Nanobody substitutions against a bacterial TrpR-like protein, YerC/YecD

Target sequence: MKKHRWMNDDTDELMLAMLQLKSLAEARAFFGDLLTEKEIRGAANRWKAAKMLDFGVGYRKIERVTGMSSATVSRIRRKMEEGLGGYRLMMGKLRQK

Starting nanobody sequence: QVQLVESGGGLVQAGGSLRLSCAASGSNISNQPVGWYRQAPGKQRELVAAIISFDDTIYADSVKGRFTLSRDNAKNTVYLQMNSLKPEDTAVYYCNVGGLGGYWGQGTQVTVSS

Modelled complex:
Amino acid sequence: MKKHRWMNDDTDELMLAMLQLKSLAEARAFFGDLLTEKEIRGAANRWKAAKMLDFGVGYRKIERVTGMSSATVSRIRRKMEEGLGGYRLMMGKLRQK
Amino acid sequence: QVQLVESGGGLVQAGGSLRLSCAASGSNISNQPVGWYRQAPGKQRELVAAIISFDDTIYADSVKGRFTLSRDNAKNTVYLQMNSLKPEDTAVYYCNVGGLGGYWGQGTQVTVSS
Repeated sequence: MKKHRWMNDDTDELMLAMLQLKSLAEARAFFGDLLTEKEIRGAANRWKAAKMLDFGVGYRKIERVTGMSSATVSRIRRKMEEGLGGYRLMMGKLRQK
Repeated sequence: QVQLVESGGGLVQAGGSLRLSCAASGSNISNQPVGWYRQAPGKQRELVAAIISFDDTIYADSVKGRFTLSRDNAKNTVYLQMNSLKPEDTAVYYCNVGGLGGYWGQGTQVTVSS
């Protein structure tokens, strides 16, 4: 079984709580309390960049739209290709809706 | 099953306009990226325009200011308004829903004559 350094009982408990979210209202409430504004916006920008990368948008335009550095955009692309598969999993789930 | 049906292509003189439509069934366009690609003979397929998030639209530099991408969520349909067409815009235009690993239309030919 492959583990990342951040994975432990505490992070598992958080992930299991996230699995209970059933609506946009619930997700907004939980993430709004749990995370800072900056953290929420950062995560939303990473998700947007992942979608842009998947669509073949060039790095320069992604940087302009999201405000990210080229290093950050490259890291997201690497995670899409070599990470835990979470970006692809979620994109696939949305396609099926 | 997912179907994307493109329409609106054809032959037009330079400076003219065309409006492409892509009607989707089997997949909801409102909550995922949608867009148009094009492929000219002997060239690689390139992104023309995409709606990535609710109101964030990306355009290729070569079409910016001339093309407008929009969608009608109630009709589950994506539109590409193409104005001030140039011979260089000649290509087969493909609708896409969900990204490169998503769903593709069959393509509609756009030919711009001098």

The site comprised helical target residues Lys48, Lys51 to Phe55, Lys61 and Leu94 to Gln96, with Gly56, Val57 and Lys97 in loops. Initially, binder Pro33, Tyr37, Leu47, Ala50 and Ile52 surrounded target Phe55, while binder Asp56 and Asp61 paired with target Lys48 and Lys61. Numbering is sequential along each chain, with no antibody scheme.

All structures and outcomes here were computed, and none was measured in an experiment. Each mutant was built on, and compared with, the working design, the best binder up to that point.

Mutant 1. Ala50→Trp in CDR2 was predicted to bind far more weakly. Alanine had rested against target Phe55, and the mutant could not be placed reliably. The large indole ring probably did not fit that space.

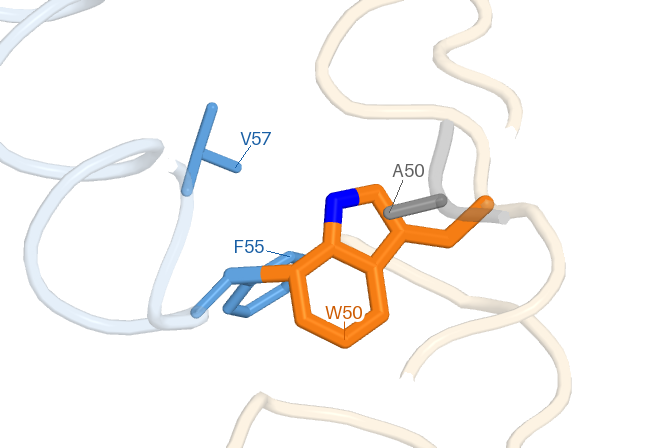
Ala50→Trp near target Phe55 and Val57, with the old side chain gray, the new one orange and target residues blue. The close-ups each come from a single predicted structure, whose polar contacts are dashed; the description keeps to bonds found in a majority of the models.

Mutant 2. Ser27→Tyr and Gln32→Tyr in CDR1, with Ser53→Tyr in CDR2, lowered computed binding. Ser27 had hydrogen-bonded to the target's Arg95 backbone, while the other two only grazed the target. With no dependable pose, the loss could not be traced to any one tyrosine.

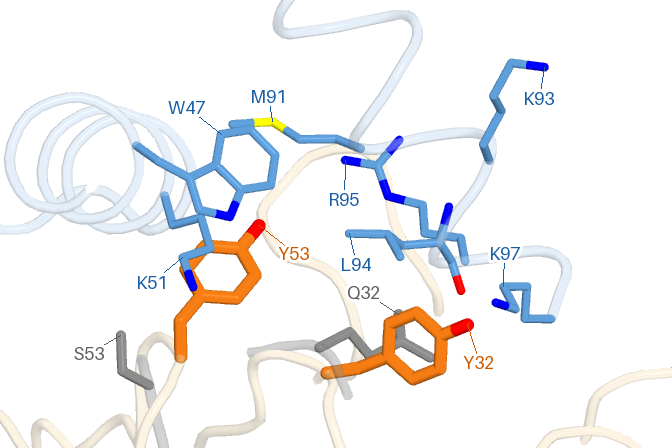
Ser53→Tyr and Gln32→Tyr, overlaid on the earlier pose, near target Lys51, Leu94, Arg95 and Lys97.

Mutant 3. For Gly35→Arg in CDR1 and Gly98→Thr in CDR3, the predicted effect was strongly negative. Gly35 had lain at the edge of target Phe55, and Gly98's backbone had bonded to target Arg95. The new pose was uncertain, but either position may have lacked room for the added side chain.

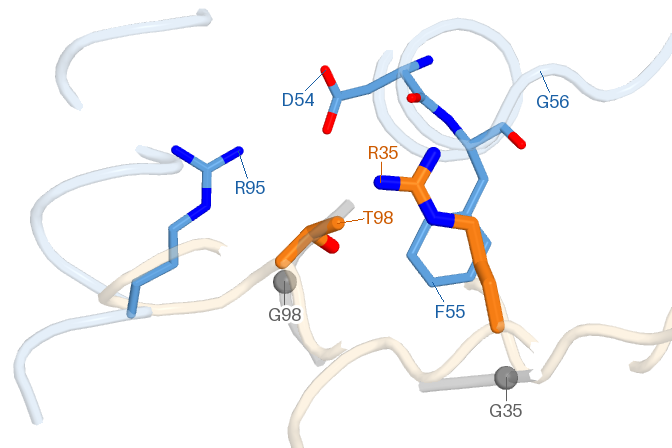
Gly98→Thr and Gly35→Arg, overlaid on the earlier pose, near target Asp54, Phe55 and Arg95.

Mutant 4. Ser53→Asn in CDR2 was predicted to bind more tightly. Serine had scarcely reached target Lys48 and Lys51, whereas asparagine lay against Lys48 and hydrogen-bonded to Lys51. The longer polar side chain apparently outweighed the loss of binder Ile52's backbone bond to Lys51. This became the working design.

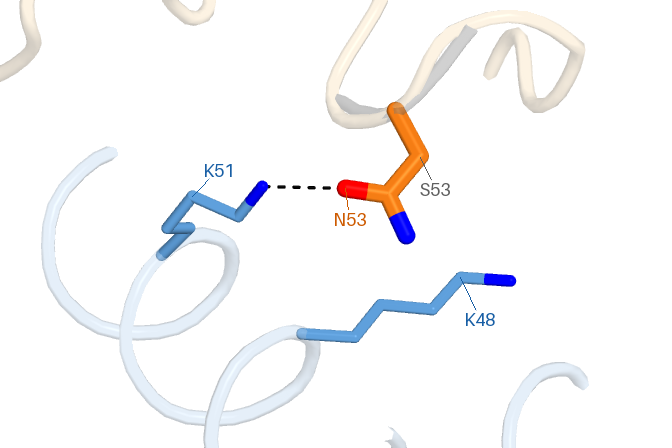
Ser53→Asn beside target Lys48 and Lys51.

Mutant 5. Computed binding went down with Asn31→Leu and Pro33→Thr in CDR1 plus Tyr103→Arg in CDR3. Asn31 had been peripheral, but Pro33 had leaned on target Lys51 and Phe55, and Tyr103 on target Arg95. Lost packing or repulsion between arginines could have contributed, though no reliable pose emerged.

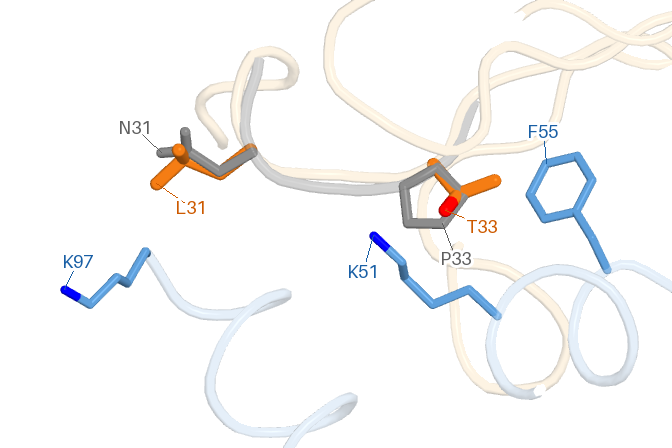
Pro33→Thr and Asn31→Leu near target Lys51, Phe55 and Lys97.

Mutant 6. Gln32→Lys in CDR1 left predicted binding essentially unchanged. Lysine kept glutamine's contact with target Arg95 and added a hydrogen bond to the target's Lys97 backbone. Binder Leu100 gained contact with target Phe55, but binder Ser27 lost its bond to Arg95 and Pro33 left target Lys51. These shifts seemed to cancel, and the substitution was not kept.

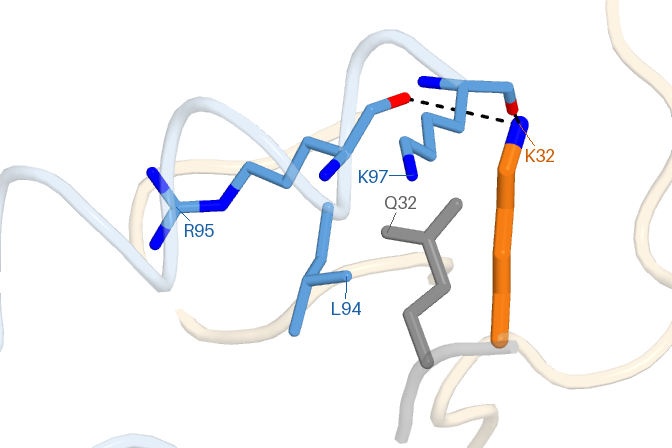
Gln32→Lys near target Leu94, Arg95 and Lys97.

Mutant 7. Asp56→Gln in CDR2 with Tyr103→His in CDR3 had a negative predicted effect. Neutral glutamine gave up aspartate's salt bridge to target Lys48 and settled against target Val65. The smaller histidine only brushed target Arg95, where tyrosine had packed. Either loss could have been responsible.

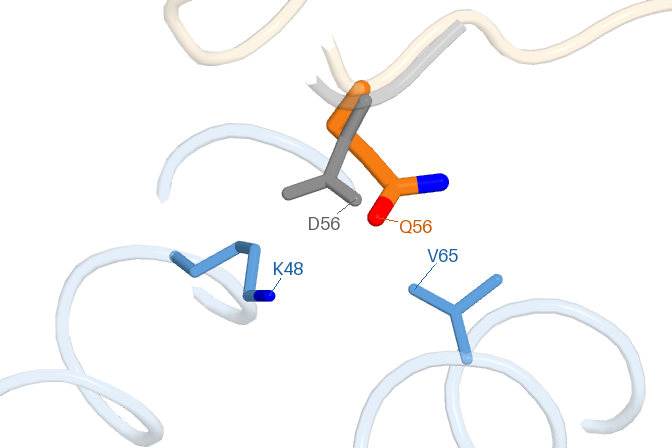
Asp56→Gln with target Lys48 and Val65.

Mutant 8. Pro33→Thr in CDR1 and Gly101→Met in CDR3 weakened predicted binding. Proline had touched target Lys51 and Phe55, and the glycine backbone had bonded to target Arg95. Replacing either residue can reshape a loop, but the model was too uncertain to show this.

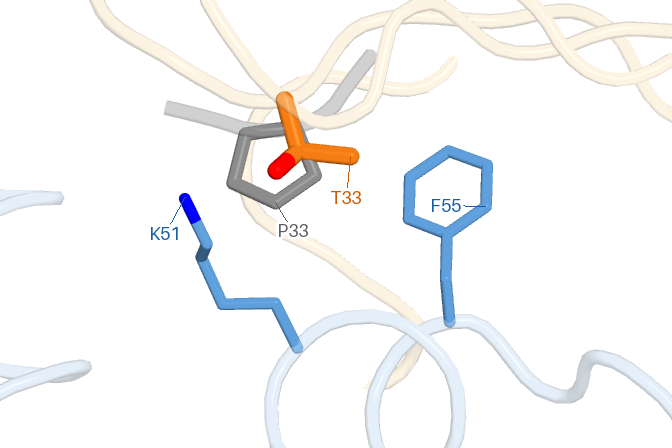
Pro33→Thr near target Lys51 and Phe55.

Mutant 9. The CDR1 pair Asn31→Phe and Pro33→Leu was predicted to bind more weakly. Asn31 had skirted target Leu94 and Lys97, while Pro33 had met target Lys51 and Phe55. Larger hydrophobic groups may have suited these partly charged surroundings poorly, although their placement was unresolved.

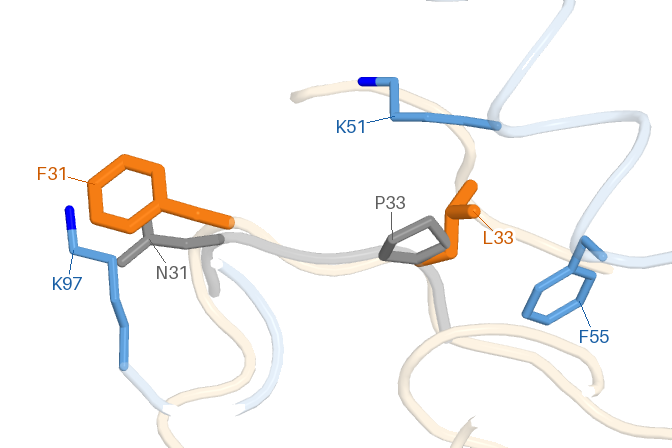
Pro33→Leu and Asn31→Phe near target Lys51, Phe55 and Lys97.

Mutant 10. With Tyr59→Phe in CDR2 and Gly98→Asp in CDR3, computed binding fell. Both original residues had bonded through their backbones, Tyr59 to target Lys61 and Gly98 to target Arg95. No trustworthy pose resulted. Alongside mutant 3, this hinted that position 98 needed glycine, though it was never changed alone.

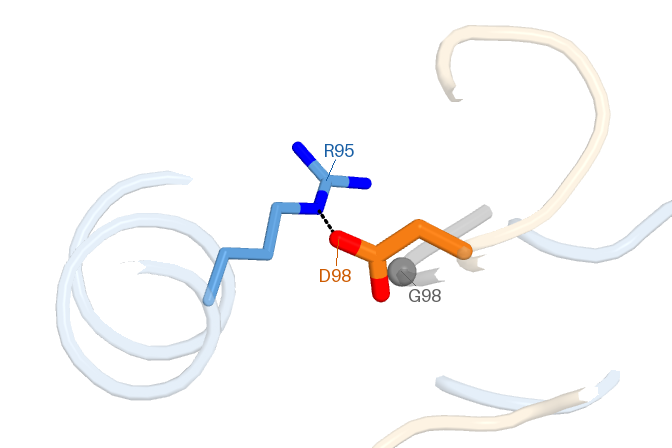
Gly98→Asp near target Arg95.

Mutant 11. Asn31→Arg in CDR1 made no appreciable difference to predicted binding. Both side chains remained on the fringe of target Leu94 and Lys97, which probably explained the tolerance. Binder Gln32 lost its packing against target Arg95, and the working design stood.

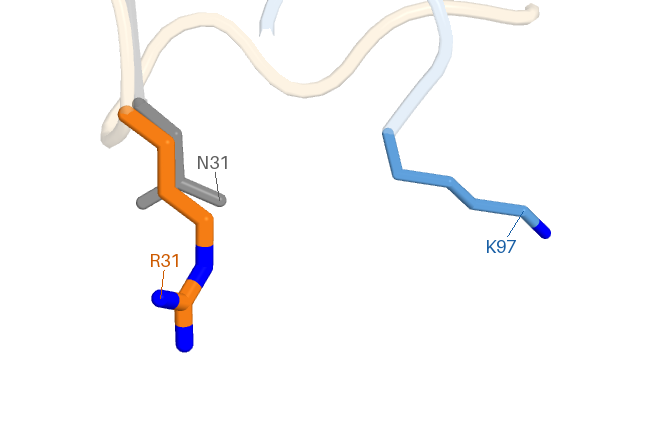
Asn31→Arg near target Lys97.

Mutant 12. Pro33→Val in CDR1, Ile52→Leu in CDR2 and Gly99→Ser in CDR3 sharply reduced computed binding. Pro33 and Ile52 had both contacted target Lys51 and Phe55, with Ile52 also covering target Met52; Gly99 had grazed target Asp54 and Phe55. Reshaping so much around one ring may have spoiled the fit, but the pose was undetermined.

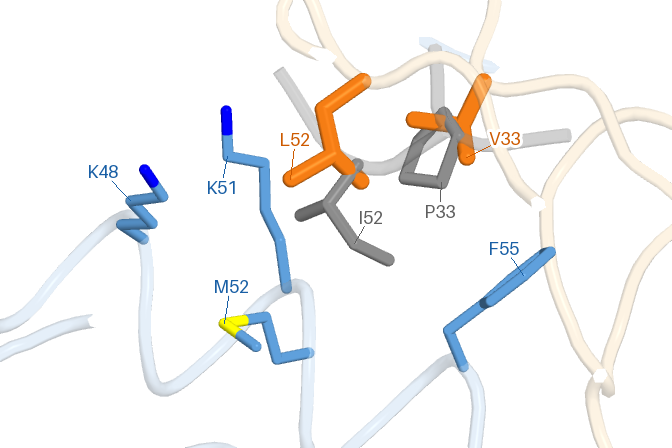
Ile52→Leu and Pro33→Val near target Lys48, Lys51, Met52 and Phe55.

Mutant 13. The predicted effect of Val34→Leu in CDR1 was neutral. Both residues made only marginal contact with target Phe55, so the extra carbon apparently added nothing. It was not retained.

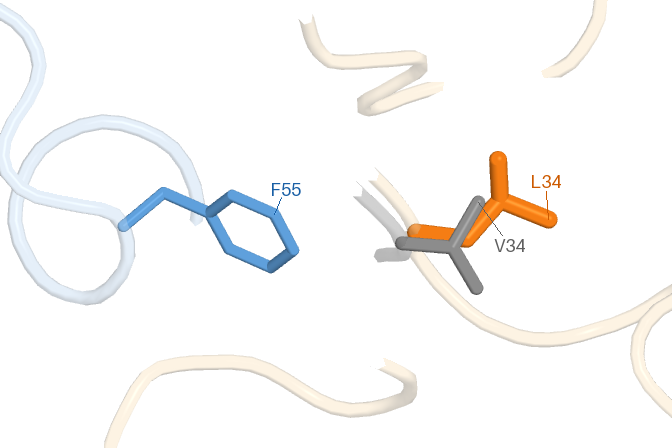
Val34→Leu near target Phe55.

Mutant 14. Computed binding went up with Asn28→Ser and Pro33→Asp in CDR1. Asp33 kept proline's contact with target Phe55 and formed a salt bridge to target Lys51. Ser28 lost asparagine's backbone bond to target Lys97. Elsewhere, binder Asp55 paired with target Lys48 as Asp56's packing there lapsed, Gln32 moved from target Arg95 to the target's Leu94 backbone, and Ser27 released Arg95. Charge pairing was a plausible cause, since uncharged replacements for Pro33 had appeared only in mutants predicted to be weaker, but neither substitution was isolated. Both entered the working design.

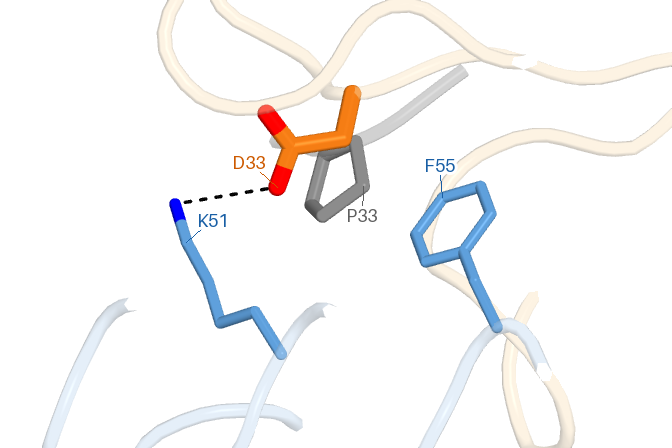
Pro33→Asp beside target Lys51 and Phe55.

Mutant 15. Asn31→Arg and Gln32→Lys in CDR1, with Leu100→Arg in CDR3, had a positive predicted effect. Arg100 preserved leucine's packing and backbone bonds with target Asp54 and added side-chain hydrogen bonds to the target's Leu53 and Asp54 backbone. Arginine suits the exposed carbonyls near a helix end. Lys32 bonded to the backbone of target Arg95 and Lys97 instead of Leu94, while position 31 still had no stable contact. The CDR1 substitutions had each been neutral in an earlier background, which suggested, without proving, that Arg100 mattered most. All three were carried forward.

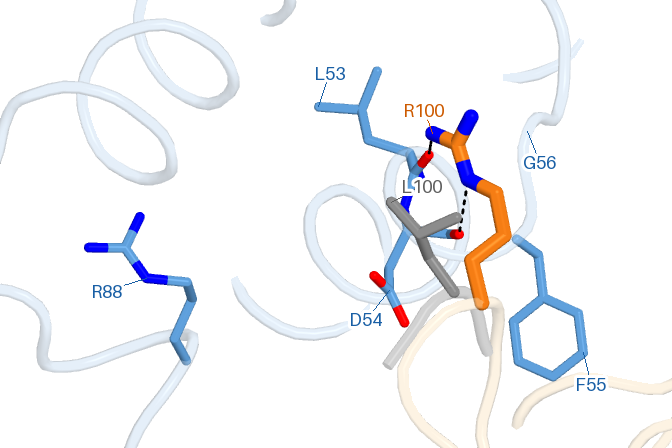
Leu100→Arg near target Leu53, Asp54, Phe55, Gly56 and Arg88.

Mutant 16. Asn53→Arg in CDR2 with Asn96→Gln in CDR3 was predicted to bind much more weakly. Arg53 lost asparagine's hydrogen bond to target Lys51, and its charge may have been unwelcome among the target's lysines. Position 96 stayed marginal to target Phe55. Binder Ile58 gained contact with target Met52, but CDR3 loosened: Arg100 lost a backbone bond to target Asp54, and Gly101 and Tyr103 lost their bonds to target Arg95. The substitutions' separate effects were unknown.

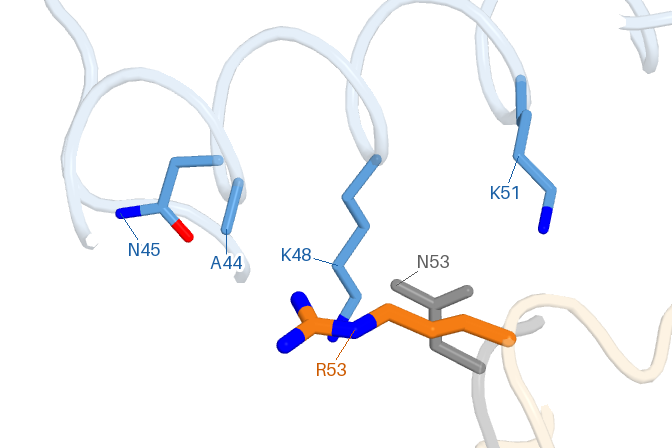
Asn53→Arg near target Ala44, Asn45, Lys48 and Lys51.

Mutant 17. Predicted binding held level with Val34→Ala in CDR1 plus Ala50→Val and Asp55→Arg in CDR2. Position 34 stayed peripheral, and Val50 met target Phe55 as alanine had, suggesting room for modest growth. Arg55 lost aspartate's salt bridge to target Lys48, but binder Asp56 took it over, perhaps compensating. Binder Ile52 shifted from target Lys51 to Lys48, and Lys32 traded its bond to target Arg95 for packing. None was kept.

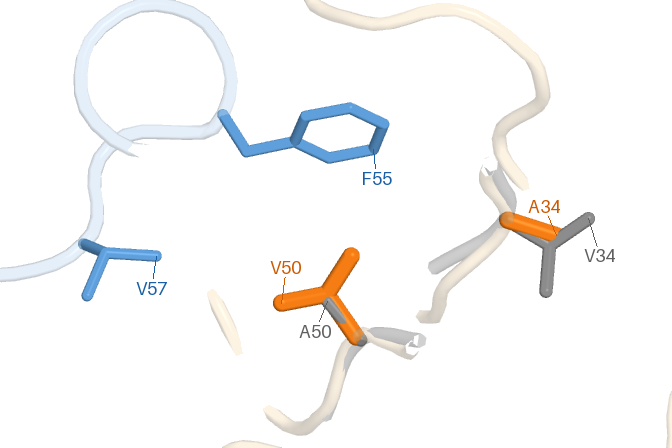
Ala50→Val and Val34→Ala near target Phe55 and Val57.

Mutant 18. Ile52→Leu in CDR2 lowered computed binding. Leucine retained isoleucine's contacts with target Met52 and Phe55 but missed Lys51. Binder Leu47 and Ile58 gained packing, and Asp56 replaced Asp55 at target Lys48, yet Arg100 and Tyr103 lost bonds to the target's Asp54 and Arg95 backbone. Isoleucine's branching apparently fitted better, so it stayed.

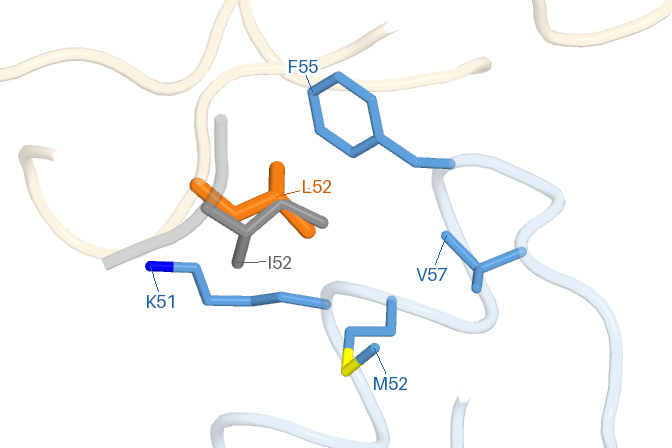
Ile52→Leu near target Lys51, Met52, Phe55 and Val57.

The best design overall was mutant 15, carrying Asn28→Ser, Asn31→Arg, Gln32→Lys, Pro33→Asp, Ser53→Asn and Leu100→Arg. It was predicted to bind far more tightly than the starting nanobody, with moderate confidence in the modelled interface.

Final sequence: QVQLVESGGGLVQAGGSLRLSCAASGSSISRKDVGWYRQAPGKQRELVAAIINFDDTIYADSVKGRFTLSRDNAKNTVYLQMNSLKPEDTAVYYCNVGGRGGYWGQGTQVTVSS

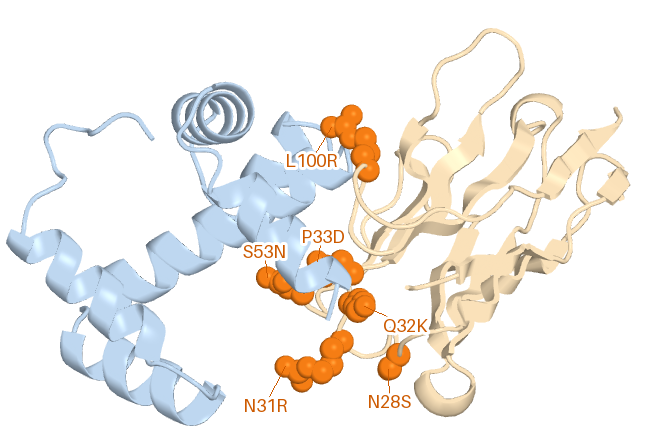
The final complex, with the target pale blue, the binder pale orange and side chains that differ from the start as orange spheres.

The predictions favored close packing around target Phe55, with binder Tyr37, isoleucine at 52 and a small residue at 50. They favored acidic or neutral polar partners for the target's lysines: Asp33 and Asn53 for Lys51, aspartate at 55 or 56 for Lys48, and Asp61 for Lys61. The target's backbone was served by binder Arg100 at Leu53 and Asp54, and by Lys32 at Arg95 and Lys97, while binder Gly98, Gly101 and Tyr103 also held Arg95. Binder positions 31 and 34 appeared tolerant.

The clearest substitutions to avoid were tryptophan at 50 and leucine at 52. On evidence from combined substitutions only, the predictions also disfavored tyrosine or arginine at 53, threonine, valine or leucine at 33, and replacing Tyr103 or the glycines at 35, 98, 99 and 101.